The target was a MarR family protein from Coprococcus.

Target sequence: MNITDLLVLMQRIGKMHEQMLKELCRQYDLSLIEAKIIAFLHNNPTKDTAGDIVELRMLSKGNVSQAVDLLCQKGLLSKTADQTDRRKTHLSLLPSCENVTGAIDTFQSAFYHNLFDGFSLEEFQMFASLNERLASNVATIYHKGDY

Starting binder sequence: GFSEEDLKKMEGMSEPEQKIFTYEILLRYMLKSMKRKFKNGSFSKEDAKPYLIIFFMMLIYYELQTPQYYGFPDFELFDELYEDEEFLDFIKSL

Folding the sequences together gives this model.
């Protein structure tokens, strides 16, 4: 497989994911950033501040703040002030989000199944193992400061 | 190595979260390195091809792991590749 084939593959994977996510957003009347916030909080229960979302997802602070306010207005999210730092706000998904988070789980499962259709468990485990070995080798280069 | 800023961000992360964050750091390092070598003319086609194959394999694996820790994969690192047309043209020439 040449480099152009890899570029096309990556673009098609990204488009497949984007199309599936846009359909979920349409079904639940959510923006993309609103869906990303819900998914983040659903999958990271210990990372519950707007600062966590901005830092880990590299989303704009203004866009996150606006989307959080809209999610609160929709009754999907609640805010509480941090007990020691009043500038921090903790975010909680409300029970009204259960249909959305269920759809997010179904979407993520379907995305994986579509992408790895025909892979055996052993093939998937080997893919994961090889990537961990590559990451270890790159980390060694990174620690040494080599290009 | 890891910057002081990166080490500070890892405080309070679980072990799986630290692993995924480390992947992101390595991928961003690789992308920066490729762009630097391209801009200064030191990135031969022979060296670039295997480096890009490794980068894409790691990027696919990273994006497949992020939903468990970051919500949805958003392919931002891949989009950064496509934003630089001159670099993209170089990649397509390989």

All structures and binding effects described here, however plausible, were computed rather than measured.

The first round put lysine in place of the binder's Tyr69, which seemed not to matter for predicted binding. Both residues hydrogen-bonded to the target's Asn44 through their backbone, a contact that can survive a change of side chain. The starting design remained the parent sequence, the best so far and the basis for further edits.

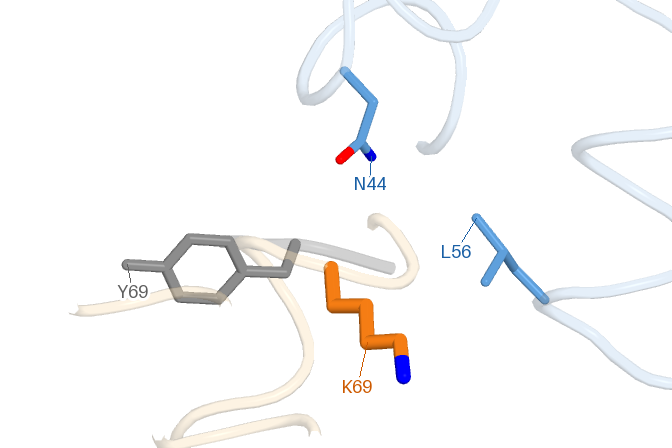
Lysine in place of Tyr69 near target Asn44 and Leu56, with the old side chain gray, the new one orange and target residues blue. Each close-up shows one of several predicted models, with close polar atoms joined by dashes; only those that persist from model to model count as bonds in the text.

In round two, tyrosine in place of Phe2 had no effect on predicted binding. In this loop near the binder's N-terminus, phenylalanine had only grazed the target's Tyr142 and His143, whereas tyrosine packed against both. The closer contact brought no clear advantage, and the edit was dropped.

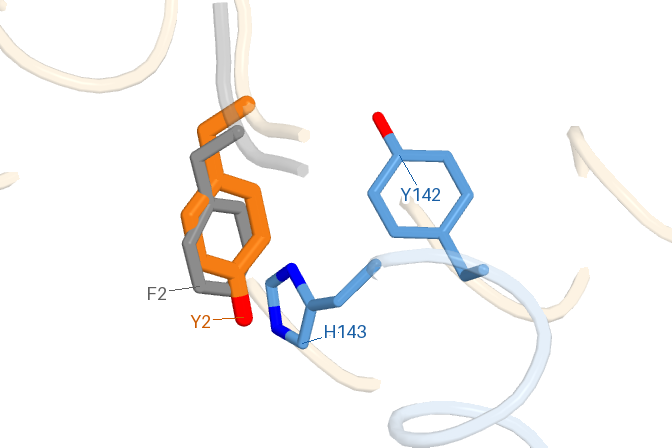
Tyrosine in place of Phe2, with target Tyr142 and His143.

Round three placed isoleucine at the binder's Leu59 and tryptophan at Phe72, producing modelled binding equivalent to the parent sequence's. Isoleucine, an isomer of leucine, still lay against target Met10. Tryptophan, whose ring carries a hydrogen-bond donor, bonded to target His17 but gave up the phenylalanine's packing against Ala35, Lys36 and Ala39. Gain and loss may have cancelled, and neither edit was kept.

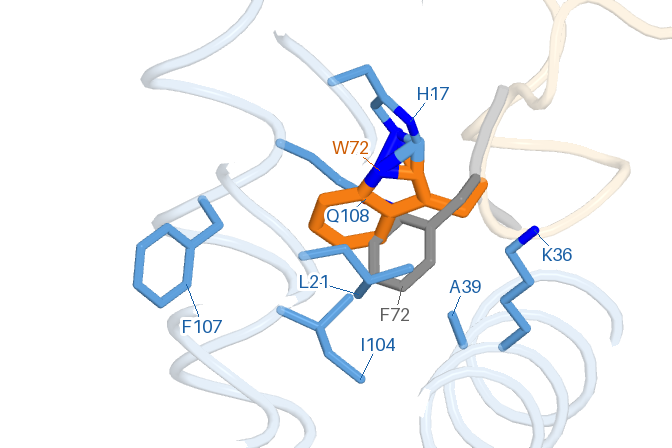
Tryptophan in place of Phe72, with target His17, Leu21, Lys36, Ala39, Ile104, Phe107 and Gln108.

Round four examined leucine in place of Ile60, in the binder's third helix, and the predicted result was parity with the parent sequence. Both side chains packed against target Met10, so moving the branch point apparently changed little. Isoleucine stayed.

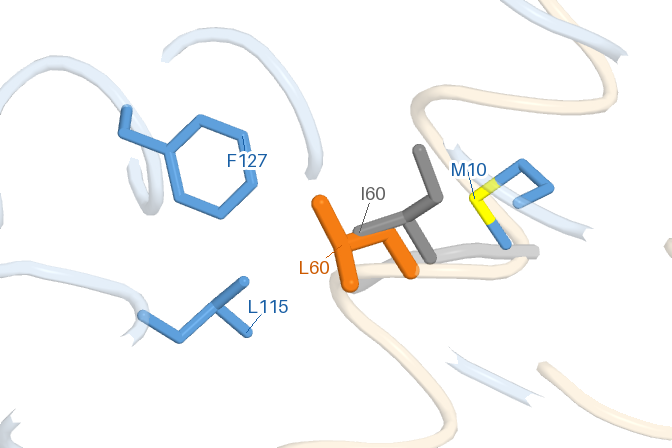
Leucine in place of Ile60, with target Met10, Leu115 and Phe127.

In round five, histidine in place of Glu17 and lysine in place of Arg36, both in the binder's second helix, likely left complex formation unaffected in the model. Histidine turned a glancing contact with target Asn44 into a hydrogen bond, while the shorter lysine lost the arginine's packing against target Tyr147. The parent sequence was unchanged.

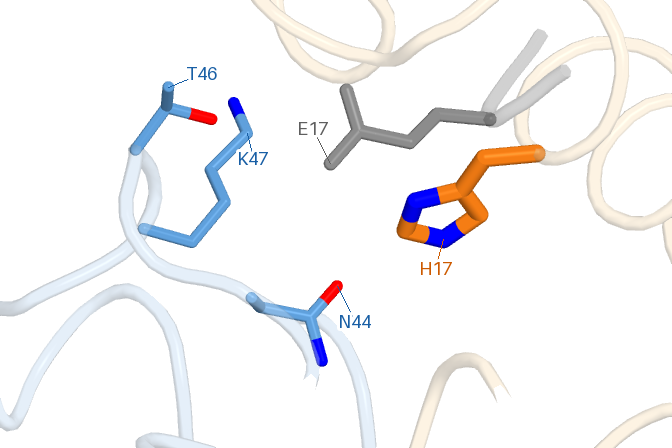
Histidine in place of Glu17, with target Asn44, Thr46 and Lys47.

Round six combined tryptophan in place of Leu52, valine in place of Leu64, arginine in place of Pro73 and tyrosine in place of Ile91. The set seemed to hurt predicted binding and was discarded. Leu64 had nestled against the target's Tyr112, Leu115 and Phe116, while the binder's Leu52, Pro73 and Ile91 had met target Ile3, His17 and Leu7, respectively. Valine may have been too short, or the other replacements too bulky, but the variant could not be placed reliably on the target, so the cause remained unknown.

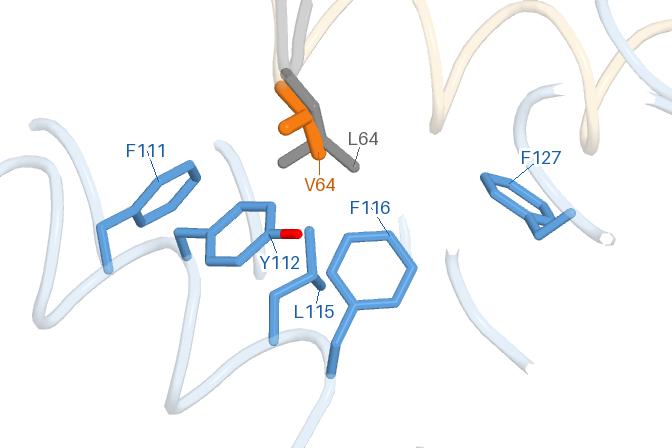
Valine in place of Leu64, with target Phe111, Tyr112, Leu115, Phe116 and Phe127.

In round seven, phenylalanine in place of Met13 and valine in place of Glu17 had no effect on computed binding. The new ring, in a binder loop, packed against target Lys47 and Leu56, which methionine had only brushed, while valine made just a faint contact with target Asn44. Extra packing here was evidently no guarantee of a gain, and both edits were dropped.

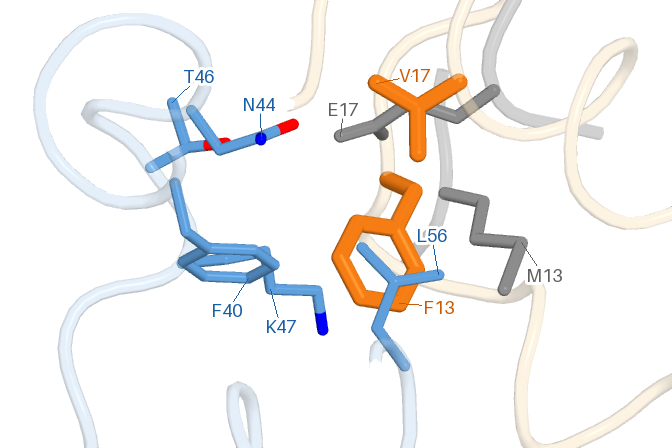
Phenylalanine in place of Met13 and valine in place of Glu17, with target Phe40, Asn44, Thr46, Lys47 and Leu56.

Round eight put phenylalanine in place of Ile91, in the binder's fifth helix, and predicted binding matched that of the parent sequence. Isoleucine had packed against target Leu7, whereas the ring only skimmed it and target Ile3. That contact therefore appeared dispensable, though isoleucine was retained.

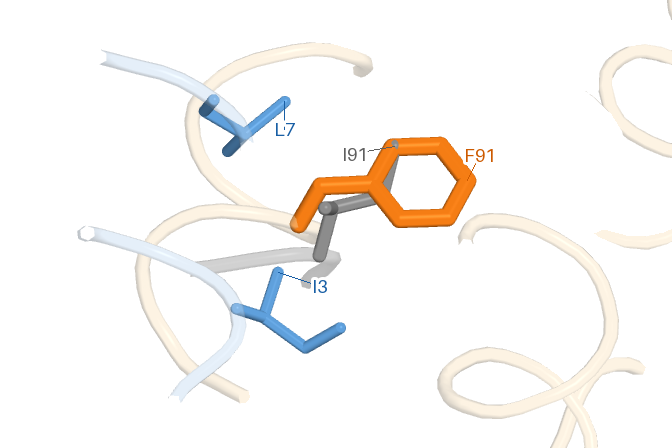
Phenylalanine in place of Ile91, with target Ile3 and Leu7.

Round nine examined phenylalanine in place of Tyr29, methionine in place of Pro73 and leucine in place of Phe78, and the result was a predicted gain over the parent sequence. Lacking a hydroxyl, Phe29 lost the hydrogen bond to the backbone of target Asp146 but added target Ile141 to its packing partners. The flexible Met73 reached beyond target His17 to Ile13 and Phe111, while Leu78 kept target Met10 but released Leu7 and Gln11. New nonpolar contacts may have outweighed the losses, although no single edit could be credited. All three entered the parent sequence.

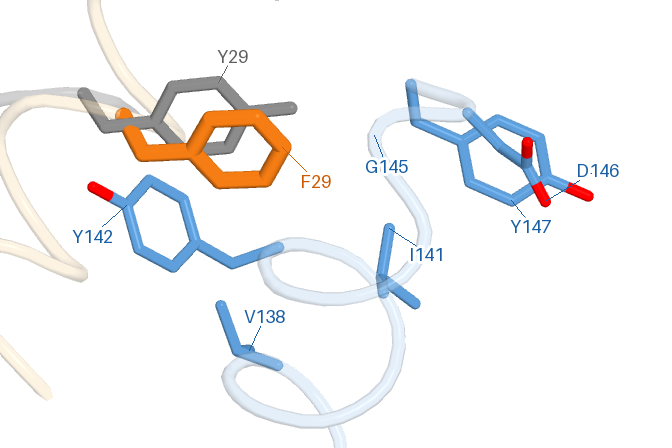
Phenylalanine in place of Tyr29, with target Val138, Ile141, Tyr142, Gly145, Asp146 and Tyr147.

Round ten brought leucine in place of both Phe43 and Ile60, and proline back in place of Met73, which likely left complex formation unaffected in the model. Binder position 43 had no lasting target contact either way, and Leu60 still met target Met10. Proline lost target Ile13 and Phe111, but the neighboring binder Phe72 regained packing against target His17 and Leu21, perhaps compensating. None of these edits was kept.

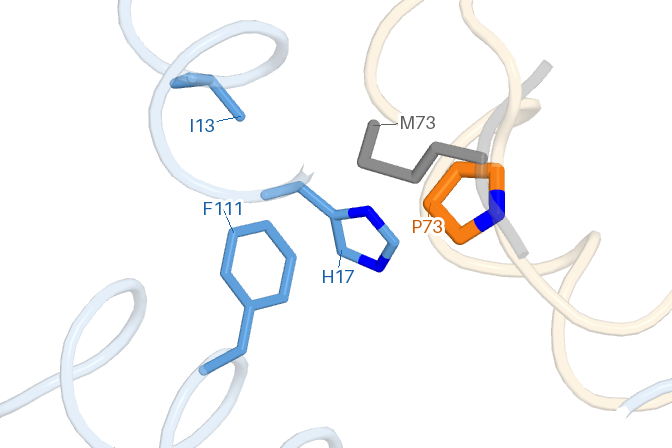
Proline in place of Met73, with target Ile13, His17 and Phe111.

In round eleven, leucine in place of Gln68 and glutamate in place of Gly71 seemed to hurt predicted binding severely. Binder position 68 touched the target only lightly before and after. Gly71 had made a backbone hydrogen bond to target Gln108, whereas glutamate lay against target Ala39, and the salt bridge from binder Asp74 to target Arg57 also vanished. Glycine permits backbone shapes that other residues resist, so replacing it may have distorted this loop, though the edits were not separated. Both were discarded.

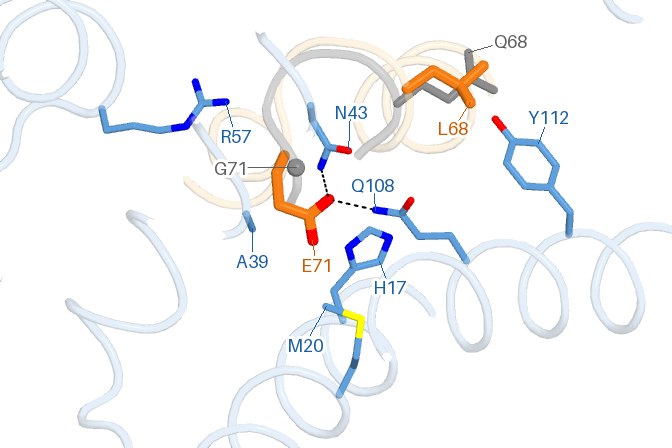
Glutamate in place of Gly71 and leucine in place of Gln68, with target His17, Met20, Ala39, Asn43, Arg57, Gln108 and Tyr112.

In round twelve, methionine in place of the binder's Ile60 improved predicted binding. It kept the contact with target Met10 and also reached target Leu9. A longer, unbranched side chain may have settled more easily against this hydrophobic stretch of helix. Met60 joined the parent sequence.

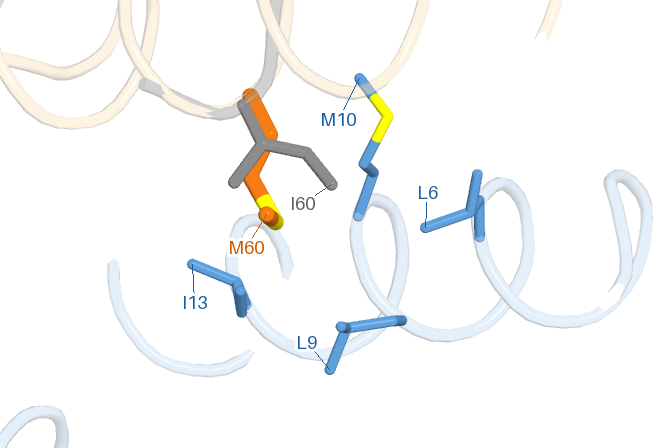
Methionine in place of Ile60, with target Leu6, Leu9, Met10 and Ile13.

Round thirteen put leucine in place of Met60 and methionine in place of Tyr61, producing modelled binding equivalent to the parent sequence's. Met61 covered target Phe127, Ala128 and Asn131 as tyrosine had, suggesting that a ring was not essential. Leu60 lost target Leu9, so that contact was either dispensable or offset by others, such as a new salt bridge from binder Glu24 to target Arg57. Neither edit was adopted.

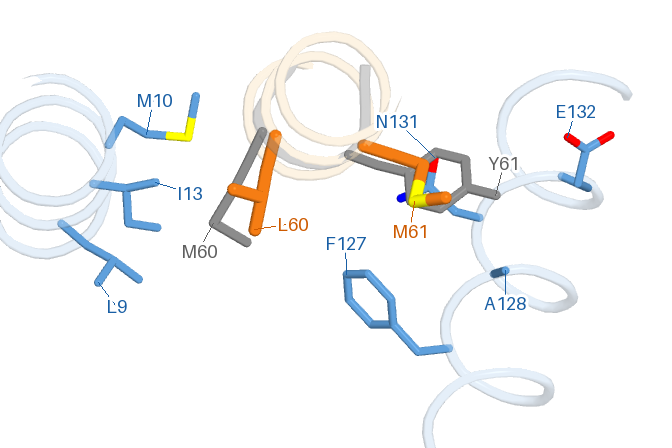
Methionine in place of Tyr61 and leucine in place of Met60, with target Leu9, Met10, Ile13, Phe127, Ala128, Asn131 and Glu132.

Round fourteen examined leucine in place of Pro67 with lysine in place of Tyr69, and the result was a predicted gain. Proline had touched the target's His17, Asn43 and Tyr112, whereas leucine packed against Phe107, Gln108, Phe111 and Tyr112, a largely aromatic surface suited to a nonpolar side chain. Lys69 added a side-chain hydrogen bond to target Asn44. Lysine alone had been neutral in round one, but it lacked that bond then, so either edit could have contributed. Both were carried forward.

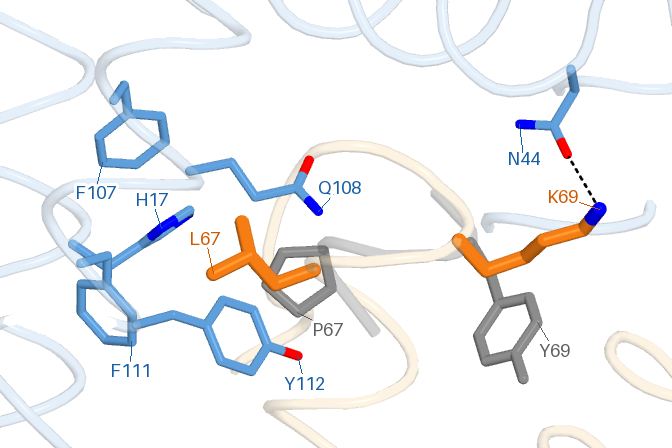
Leucine in place of Pro67 and lysine in place of Tyr69, with target His17, Asn44, Phe107, Gln108, Phe111 and Tyr112.

Round fifteen combined tyrosine in place of Phe2, arginine in place of Tyr23, leucine in place of Met60 and methionine in place of Tyr82, which likely favored complex formation in the model. Tyr2 added packing against target His143. The positively charged Arg23 formed a salt bridge with target Glu132, replacing tyrosine's hydrogen bonds to that residue and Asn131. Leu60 traded target Leu9 for Phe127, and Met82 stayed against target Leu7 and Gln11 but lost a hydrogen bond to the latter. Charge pairing may have helped, though its share was not isolated. All four edits entered the parent sequence.

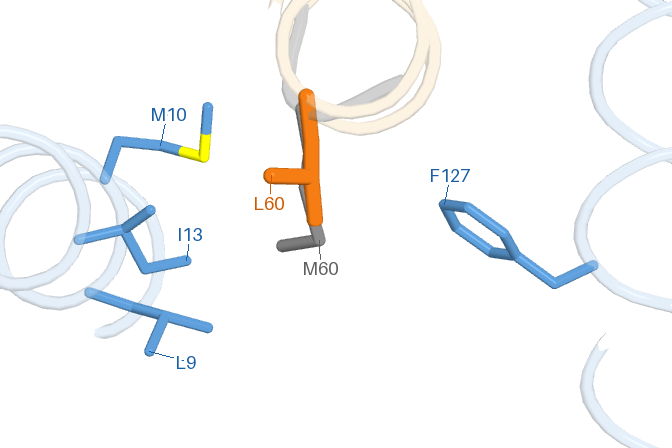
Leucine in place of Met60, with target Leu9, Met10, Ile13 and Phe127.

In round sixteen, valine in place of Ile25, leucine in place of Phe29 and tyrosine in place of Leu81 seemed to hurt predicted binding. The smaller Val25 lost target Tyr142, and Leu29 lost target Ile141 and scarcely reached Tyr142. The binder's Tyr2 also came away from that tyrosine. Uncovering the ring plausibly cost more than Tyr81 gained by packing against target Leu7, and the edits were dropped.

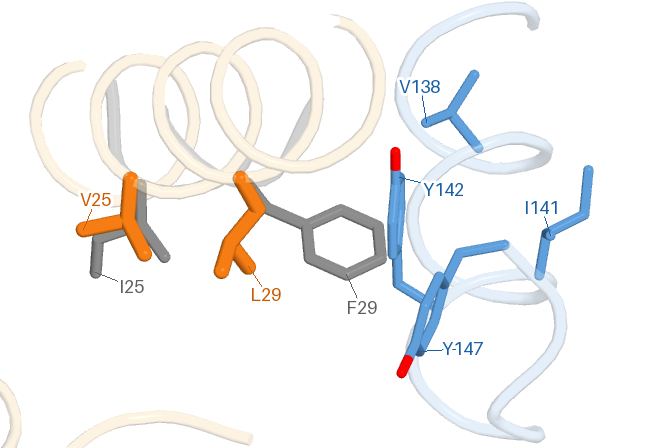
Leucine in place of Phe29 and valine in place of Ile25, with target Val138, Ile141, Tyr142 and Tyr147.

The best design overall came from round fifteen and was predicted to bind far better than the start. It carried Tyr2, Arg23, Phe29, Leu60, Leu67, Lys69, Met73, Leu78 and Met82 as its differences from the starting binder.

Final binder sequence: GYSEEDLKKMEGMSEPEQKIFTREILLRFMLKSMKRKFKNGSFSKEDAKPYLIIFFMMLLYYELQTLQKYGFMDFELLDELMEDEEFLDFIKSL

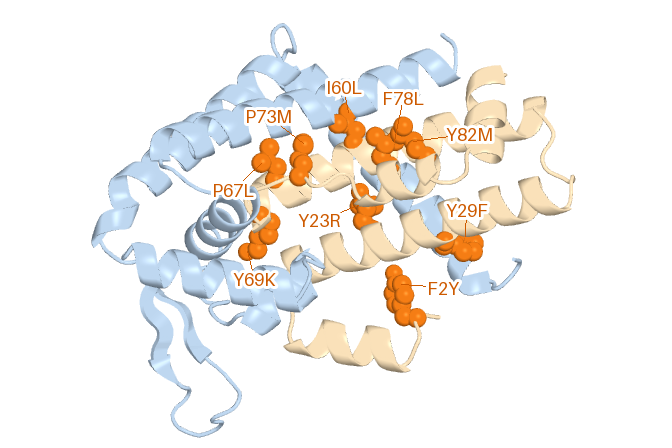
The whole final complex, with the target pale blue, the binder pale orange and side chains that differ from the start as orange spheres.

For this target, the predictions favored broad nonpolar coverage, much of it from the binder's third helix. Binder Ile53, Phe56 and leucine or methionine at position 60 covered the stretch from target Ile3 to Ile13. Binder Tyr61, Leu64 and Leu67 met the aromatic surface of target Phe111, Tyr112, Phe116 and Phe127. Binder Ile25, Leu26, Phe29 and Met58 covered the stretch from target Leu134 to Tyr142, where fairly large hydrophobic side chains appeared preferable. Several of these positions were never edited, so their roles rested on modelled contacts alone.

Around this core, the favored design paired opposite charges, with binder Lys19 and Arg23 facing target Glu132 and binder Asp74 facing target Arg57. It also kept the binder's Gly71, hydrogen-bonded to target Gln108. The predictions argued against replacing that glycine together with Gln68, against shrinking binder positions 25 and 29 together and, less clearly, against shortening Leu64 while adding bulk elsewhere. An added contact was often not enough by itself to improve predicted binding.